# A helical minibinder against a Hit-family phosphohydrolase

The site on this promiscuous Hit-family phosphohydrolase, an adenosine phosphoramidase, posed a problem of mixed chemistry. It consisted mostly of loops, with hydrophobic side chains lying among charged residues and backbone polar groups. Covering hydrophobic surface is generally favorable, but stripping water from a polar neighbor carries a cost unless the binder supplies a new partner.

Target sequence: MSETIFSKIITGEIPSFKIYENDYVYAFLDISQVTKGHTLLIPKKASANIFETDEETMKHIGVALPKVANAIKKAFNPDGLNIIQNNGEFADQSVFHLHFHLIPRYENDIDGFGYKWETHEDELNDDAKKEIAAQIQAHFE

Starting binder, 65 residues in three helices: RERYRRLFAQYDREELESMLEMFRAMYEAAMEIREESGDDEEIDRYIREARVVIEVLEELLEEMQ

This is the structural model for those sequences.
Amino acid sequence: MSETIFSKIITGEIPSFKIYENDYVYAFLDISQVTKGHTLLIPKKASANIFETDEETMKHIGVALPKVANAIKKAFNPDGLNIIQNNGEFADQSVFHLHFHLIPRYENDIDGFGYKWETHEDELNDDAKKEIAAQIQAHFE
Amino acid sequence: RERYRRLFAQYDREELESMLEMFRAMYEAAMEIREESGDDEEIDRYIREARVVIEVLEELLEEMQ
Repeated sequence: MSETIFSKIITGEIPSFKIYENDYVYAFLDISQVTKGHTLLIPKKASANIFETDEETMKHIGVALPKVANAIKKAFNPDGLNIIQNNGEFADQSVFHLHFHLIPRYENDIDGFGYKWETHEDELNDDAKKEIAAQIQAHFE
Repeated sequence: RERYRRLFAQYDREELESMLEMFRAMYEAAMEIREESGDDEEIDRYIREARVVIEVLEELLEEMQ
């Protein structure tokens, strides 16, 4: 129903530092600039998350991601790049318009993203892993 | 705040002034939309973050005089 803040950026109601645009996607600098060159890539067709988007939209995103990533790489020669897409408030999605962060990484930049991965591999044997996989596989049908 | 200061320290004065002008425009546009649409968590968060960035840029530019 209501447009998102990113919809207003696409239309120009809110100004932005545009990086790339075609008929299907829009890329612009993230206001936060976690690191120099931190970029958002969003589809022009609004959907809240990965579960609500469609195949055509994701094909255009898929083509654009490497283009934008390579432009960032050439401009700043970062030591690495993170591409992050969050779905749901608990996973730190704050704007419910599908968006991809492209975050250049530099030696001694920020102290992580606040993501800490605690592994649980010693709590799962091969049979448990097989069962987990089977449960997921059952929903592709 | 401290993350922004480290980030912006790598830019020269002319670049910082250009950024400040743009962030001020972003902030003002967002405020107008908020007044027309009422309370909106997405736009409120955007406004708050823009204000922090503006404050940091103003501080850095003042320090460079």

All structures and effects on binding were computed rather than measured, and may be mistaken. Each trial was made from the best design so far and compared with it. Target residues are marked as such below; all other residues, and all mutations, belong to the binder.

## Helix 3 and its surroundings

Trial 1 introduced R3G/E42L/R45T, and computed binding went down. The mutations removed a charge from helix 1 and a pair of opposite charges from helix 3. Neither the starting design nor the variant could be placed reliably on the target, so contacts could not explain the decline.

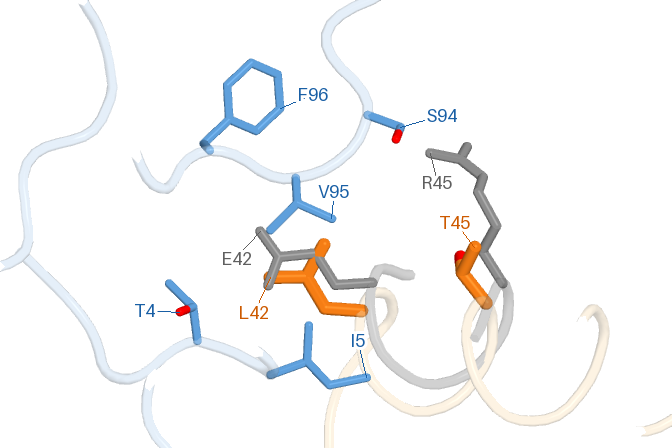
E42L and R45T near target T4, I5, S94, V95 and F96, with old side chains in gray, new ones in orange and target residues in blue. The close-ups each come from a single predicted structure, whose polar contacts are dashed; only those that persist from model to model count as bonds in the text.

With V53I in trial 2, computed binding stayed about level. Isoleucine lengthened a branched hydrophobic side chain on helix 3, but the binder's position on the target remained uncertain. The mutation was not kept.

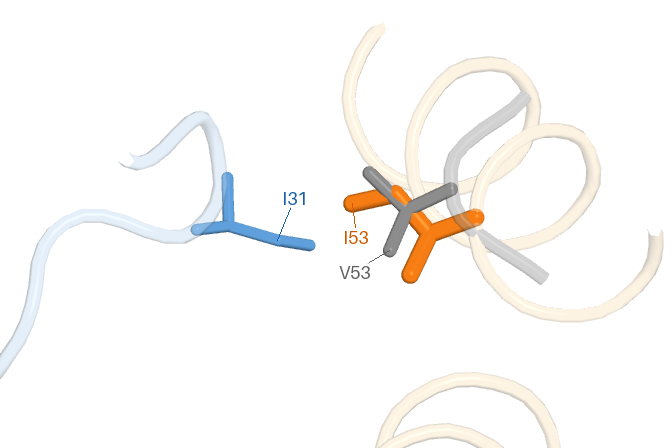
V53I beside target I31.

Trial 3 combined A29S/E42M/R45T, and computed binding fell. Helix 2 acquired a hydroxyl, and helix 3 again lost the charges of E42 and R45. That loss, shared with trial 1, may have mattered, but neither position was changed alone and there was no dependable model of the complex. The starting design stayed in place.

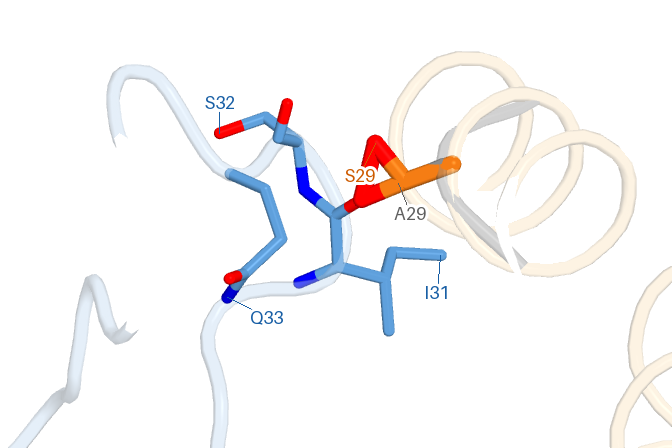
A29S with target I31, S32 and Q33, the old binder laid onto the new pose.

In trial 4, A50V sent computed binding up. The binder now took a definite position, in which the new valine on helix 3 just grazed target I31. So light a contact hardly explained the gain; the larger side chain may also have firmed up the helical bundle. A50V was carried forward.

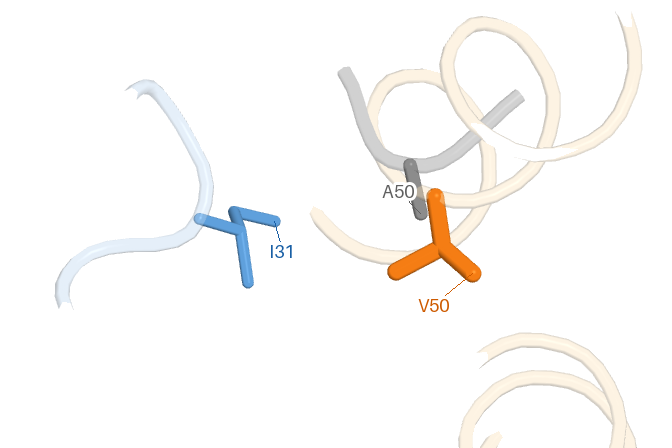
A50V beside target I31.

E49A, in trial 5, left computed binding essentially unchanged. The helix 3 glutamate had rested against target I31, which alanine scarcely reached, while R3 picked up a contact with target G112. Neither the charge nor the length of E49 appeared essential, but the best design so far retained it.

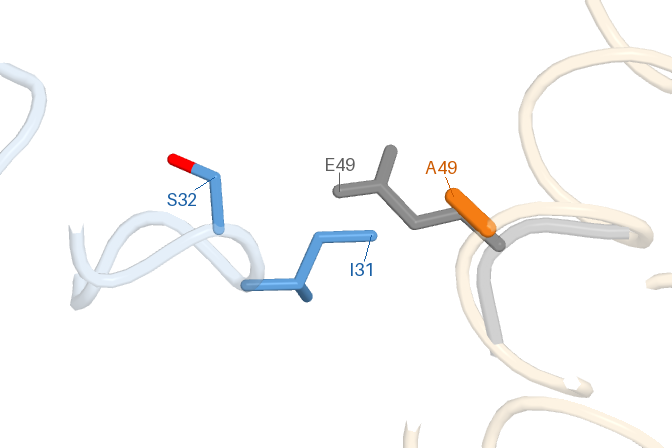
E49A with target I31 and S32.

## Helix 1 and the loop around target Q33

Trial 6 tested L7P, and computed binding rose. Leucine at this helix 1 position had lain against target Q33 and K36, whereas proline met only the glutamine. Around it, F8 settled against target Q33, Y11 formed a hydrogen bond to the same residue, and M19 reached target F17. Proline usually disrupts helices, but here its compact ring or its effect on the backbone may have let neighboring side chains approach the target. L7P was kept.

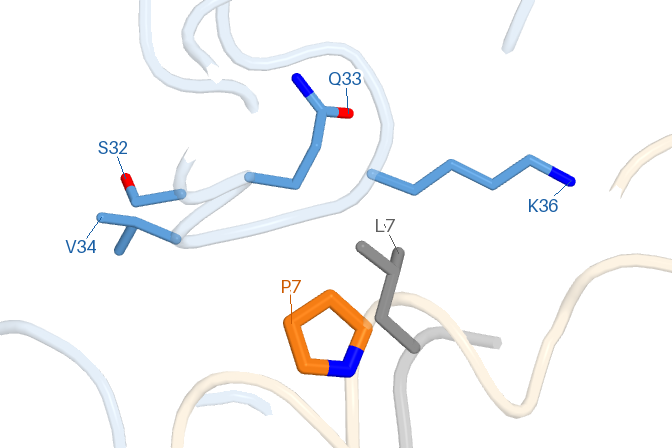
L7P with target S32, Q33, V34 and K36.

After P7I/I33L/R34Q in trial 7, computed binding went down. Isoleucine at position 7 touched target Q33 and V34, but the contacts just gained by F8, Y11 and M19 disappeared. On helix 2, leucine at position 33 met target K8 and I14 as isoleucine had, and position 34 made no lasting contact in either form. The pattern suggested that losing proline was the trouble, although this trial did not isolate it.

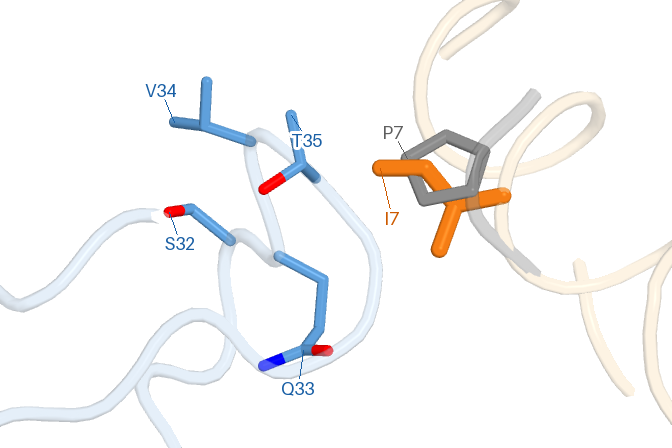
P7I with target S32, Q33, V34 and T35.

Trial 8 brought Y4S/Q10Y/Y11I, which lowered computed binding. Y4 had leaned on target S32, and Q10 had brushed target K36. Y11, in the loop after helix 1, had hydrogen-bonded to target Q33 while lying against target K36. None of the replacements held a steady contact, the binder shifted, and F8, M19 and M22 lost contacts too. Tyrosine offers a broad ring and a hydroxyl together, a combination that neither serine nor isoleucine can supply, which plausibly contributed to the decline.

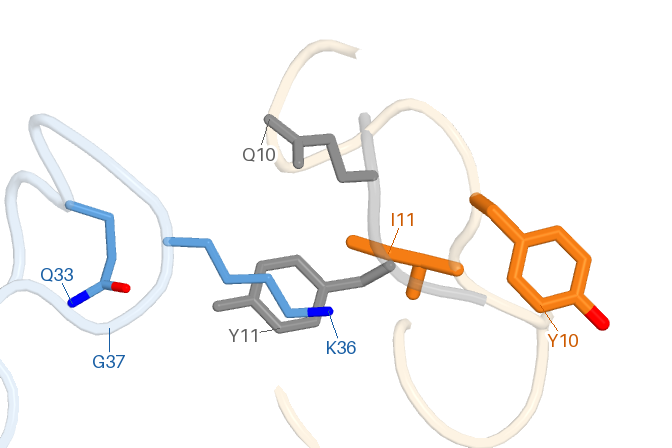
Y11I and Q10Y with target Q33, K36 and G37.

P7W was tried alone in trial 9, and computed binding dropped. Tryptophan spread across target Q33, T35 and K36, while Q10 gained a hydrogen bond to target K36 and E42 met target V95. Yet F8 and Y11 again let go of target Q33, and M19 of target F17. Leucine, isoleucine and tryptophan all reached more of the loop than proline did, so the value of proline seemed to lie in what it allowed other residues to do.

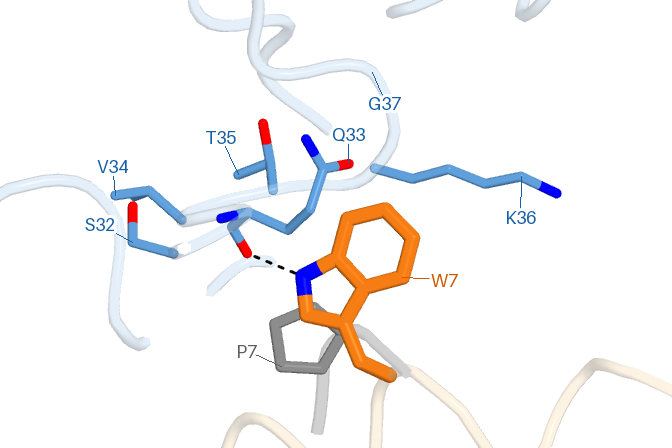
P7W along the target loop from S32 to G37.

Trial 10, Q10A, made no appreciable difference to computed binding. Both side chains only skimmed target K36 from helix 1, and M26 lost its contact with target F17 at no evident cost. The glutamine amide apparently contributed little. The best design so far still carried only L7P/A50V.

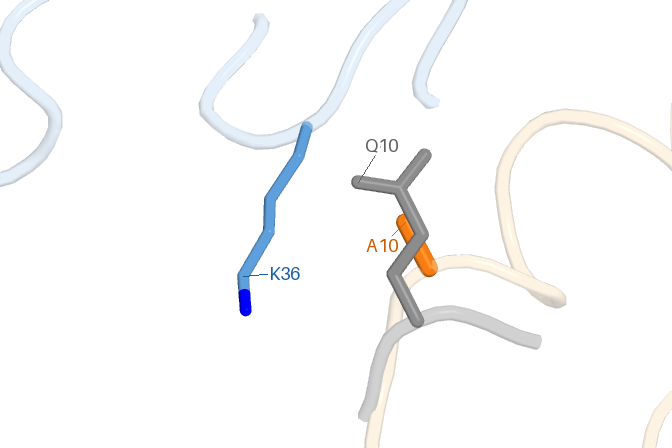
Q10A beside target K36.

With F8Y/S37E/V53I in trial 11, computed binding went up. Y8 preserved the ring contact with target Q33 and added a hydrogen bond to the backbone of target I31, as its new hydroxyl would allow. On helix 2, where serine had found no stable partner, E37 formed a salt bridge with target K8, though it also approached the like charge of target E13. I53 rested on target I31, which valine had hardly reached.

Each change was chemically plausible, and none could be credited alone. V53I had been neutral in trial 2, but that was before the binder had a defined position. All three were carried forward.

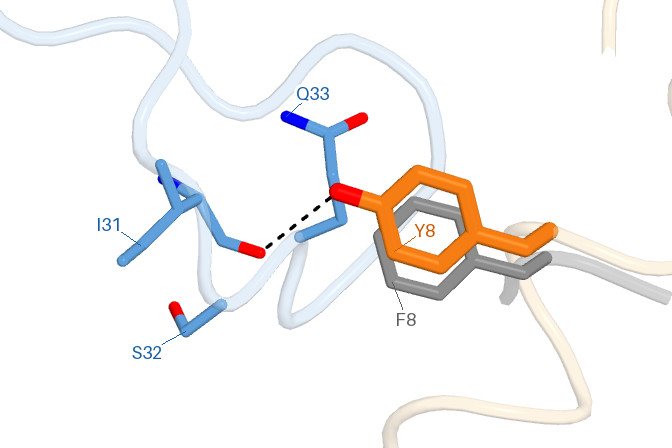
F8Y with target I31, S32 and Q33.

## Helix 2 and the target loop from E13 to F17

Trial 12 introduced P7D/Q10R/A29L/E37W, and computed binding went down sharply. Beforehand, P7 had contacted target Q33, Q10 had met target K36, A29 had skirted target E13, I14 and P15, and E37 had paired with target K8. The variant could no longer be placed with confidence. Loss of the proline, loss of the salt bridge and extra bulk on helix 2 were all possible causes.

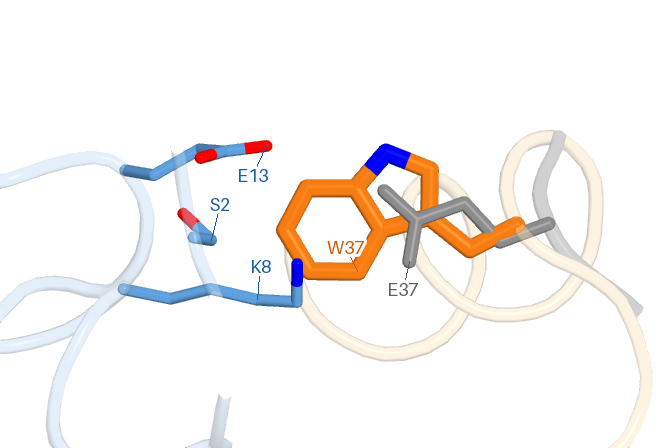
E37W with target S2, K8 and E13, the variant laid onto the earlier design's pose.

After D39G in trial 13, computed binding held roughly steady. Neither aspartate nor glycine engaged the target from the loop following helix 2, consistent with a position outside the interface. D39 was retained.

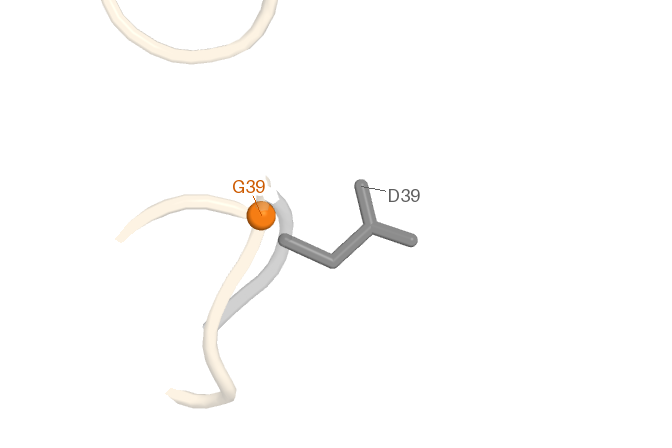
D39G, with no target residue close enough to be drawn.

In trial 14, M22F drove computed binding far down. The helix 2 methionine had lain against target P15 and F17, and phenylalanine touched both of these plus target S16. The contacts alone did not explain so large a loss. One reading was that flexible methionine could adapt to a tight space, whereas a rigid ring crowded the target loop.

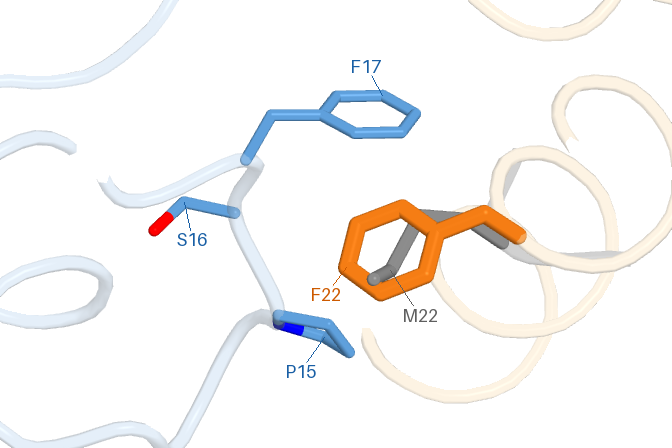
M22F with target P15, S16 and F17.

Trial 15 tested A29G, and computed binding declined. Alanine had made glancing contact with target E13, I14 and P15, of which glycine kept only the first. Removing the methyl probably sacrificed a little hydrophobic packing, and glycine may also have loosened this part of helix 2.

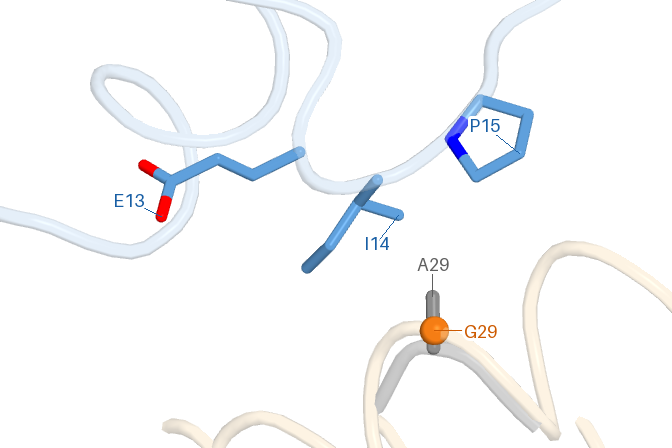
A29G with target E13, I14 and P15.

Y4R/F23Y/A29L followed in trial 16, and computed binding fell steeply. Y4 had rested on target S32, F23 had spanned target F17 and I31, and A29 had sat at the edge of target E13 to P15. No reliable arrangement of the complex remained. A hydroxyl at position 23 might have been poorly suited to its hydrophobic neighbors, and A29L had also been present in the large drop of trial 12. Neither suspicion could be separated from the loss of Y4.

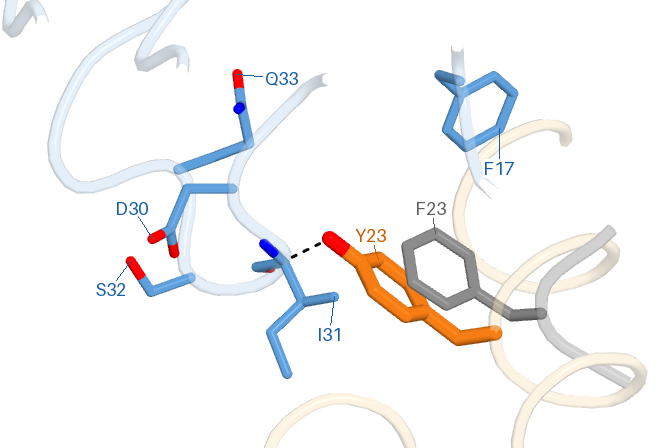
F23Y with target F17, D30, I31, S32 and Q33.

Trial 17 made the single mutation A30L, which raised computed binding. Alanine had made no persistent contact from helix 2, but leucine reached target I14, and burying these aliphatic side chains together was the likely benefit. Nearby packing rearranged: M26 moved from target S16 and F17 to target I31, and Y46 gave up target I14. A30L joined the best design so far.

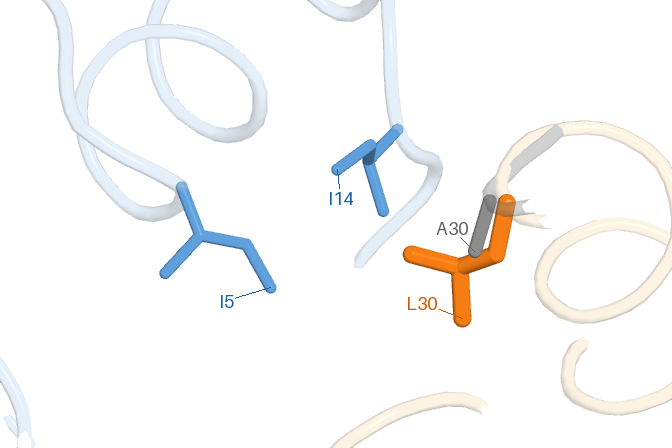
A30L with target I5 and I14.

In trial 18, Q10A/M22G/A25E/D44N moved computed binding up. A10 kept the backbone hydrogen bond that Q10 by then made to target K36, and also nestled against that lysine. M22 had covered target P15, S16 and F17, whereas glycine only grazed the last. Position 25 stayed in faint contact with target P15, and position 44 on helix 3 still had no regular partner. Relief of crowding at position 22 would fit trial 14, but the gain belonged to the set, and all four mutations were kept.

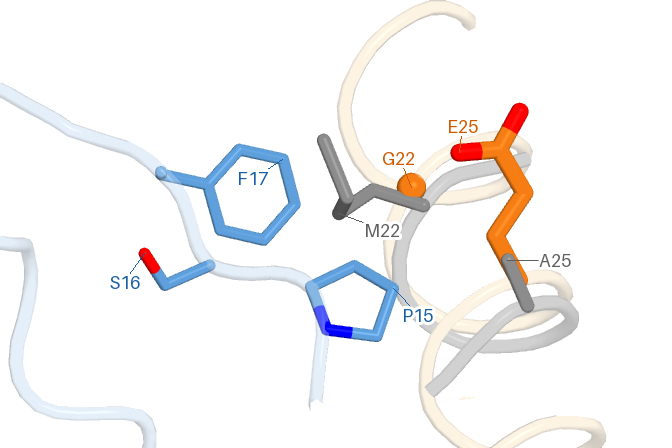
M22G and A25E with target P15, S16 and F17.

Trial 19 combined E15Q/G22F/L57I/E62A, and computed binding went down by a wide margin. Neutral glutamine at position 15 lost the salt bridge from helix 2 to target K36, and phenylalanine again pressed on target P15, S16 and F17, where glycine had barely made contact. Positions 57 and 62 on helix 3 stayed out of the interface. A10 lost its hold on target K36 and R6 left target I110, although R45 gained a hydrogen bond to the backbone of target S94. Trial 14 made F22 a likely contributor, possibly compounded by the broken charge pair.

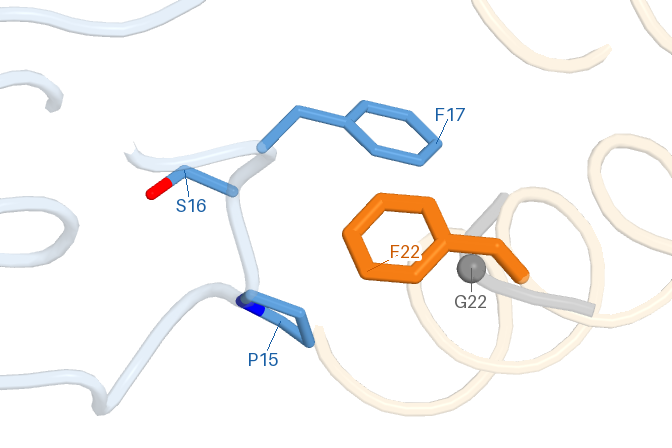
G22F with target P15, S16 and F17.

## The interface as a whole

The best design overall came from trial 18 and carried L7P/F8Y/Q10A/M22G/A25E/A30L/S37E/D44N/A50V/V53I. Its computed binding was far above that of the start, and its interface was predicted with confidence.

Its sequence: RERYRRPYAAYDREELESMLEGFREMYEALMEIREEEGDDEEINRYIREVRVIIEVLEELLEEMQ

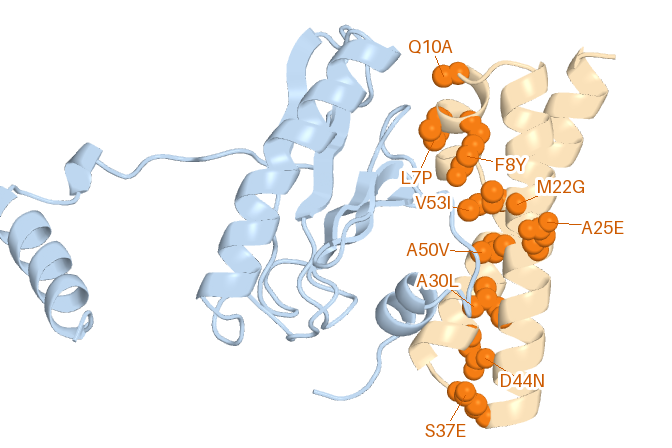
The whole final complex, with the target in pale blue, the binder in pale orange and side chains that differ from the start as orange spheres.

The predictions favored a hydrophobic face built from helices 2 and 3. M19 and F23 covered target F17; F23, M26, Y46 and I53 gathered around target I31; L30 and I33 met target I14; and I43 and Y46 lay against target I5. Single mutations supported leucine at 30 and valine at 50 over alanine, and alanine at 29 over glycine.

Around that face, the favored design supplied polar partners: tyrosines at 8 and 11 hydrogen-bonded to the target loop from I31 to G37, and glutamates at 15 and 37 paired with target K36 and K8, respectively. These positions were changed only in combinations, so their individual worth was less certain.

The predictions also favored compact residues in particular places, with proline at 7 and, as part of a set, glycine at 22. They argued against larger hydrophobic side chains at 7 and especially phenylalanine at 22, which touched more of the target yet gave lower computed binding.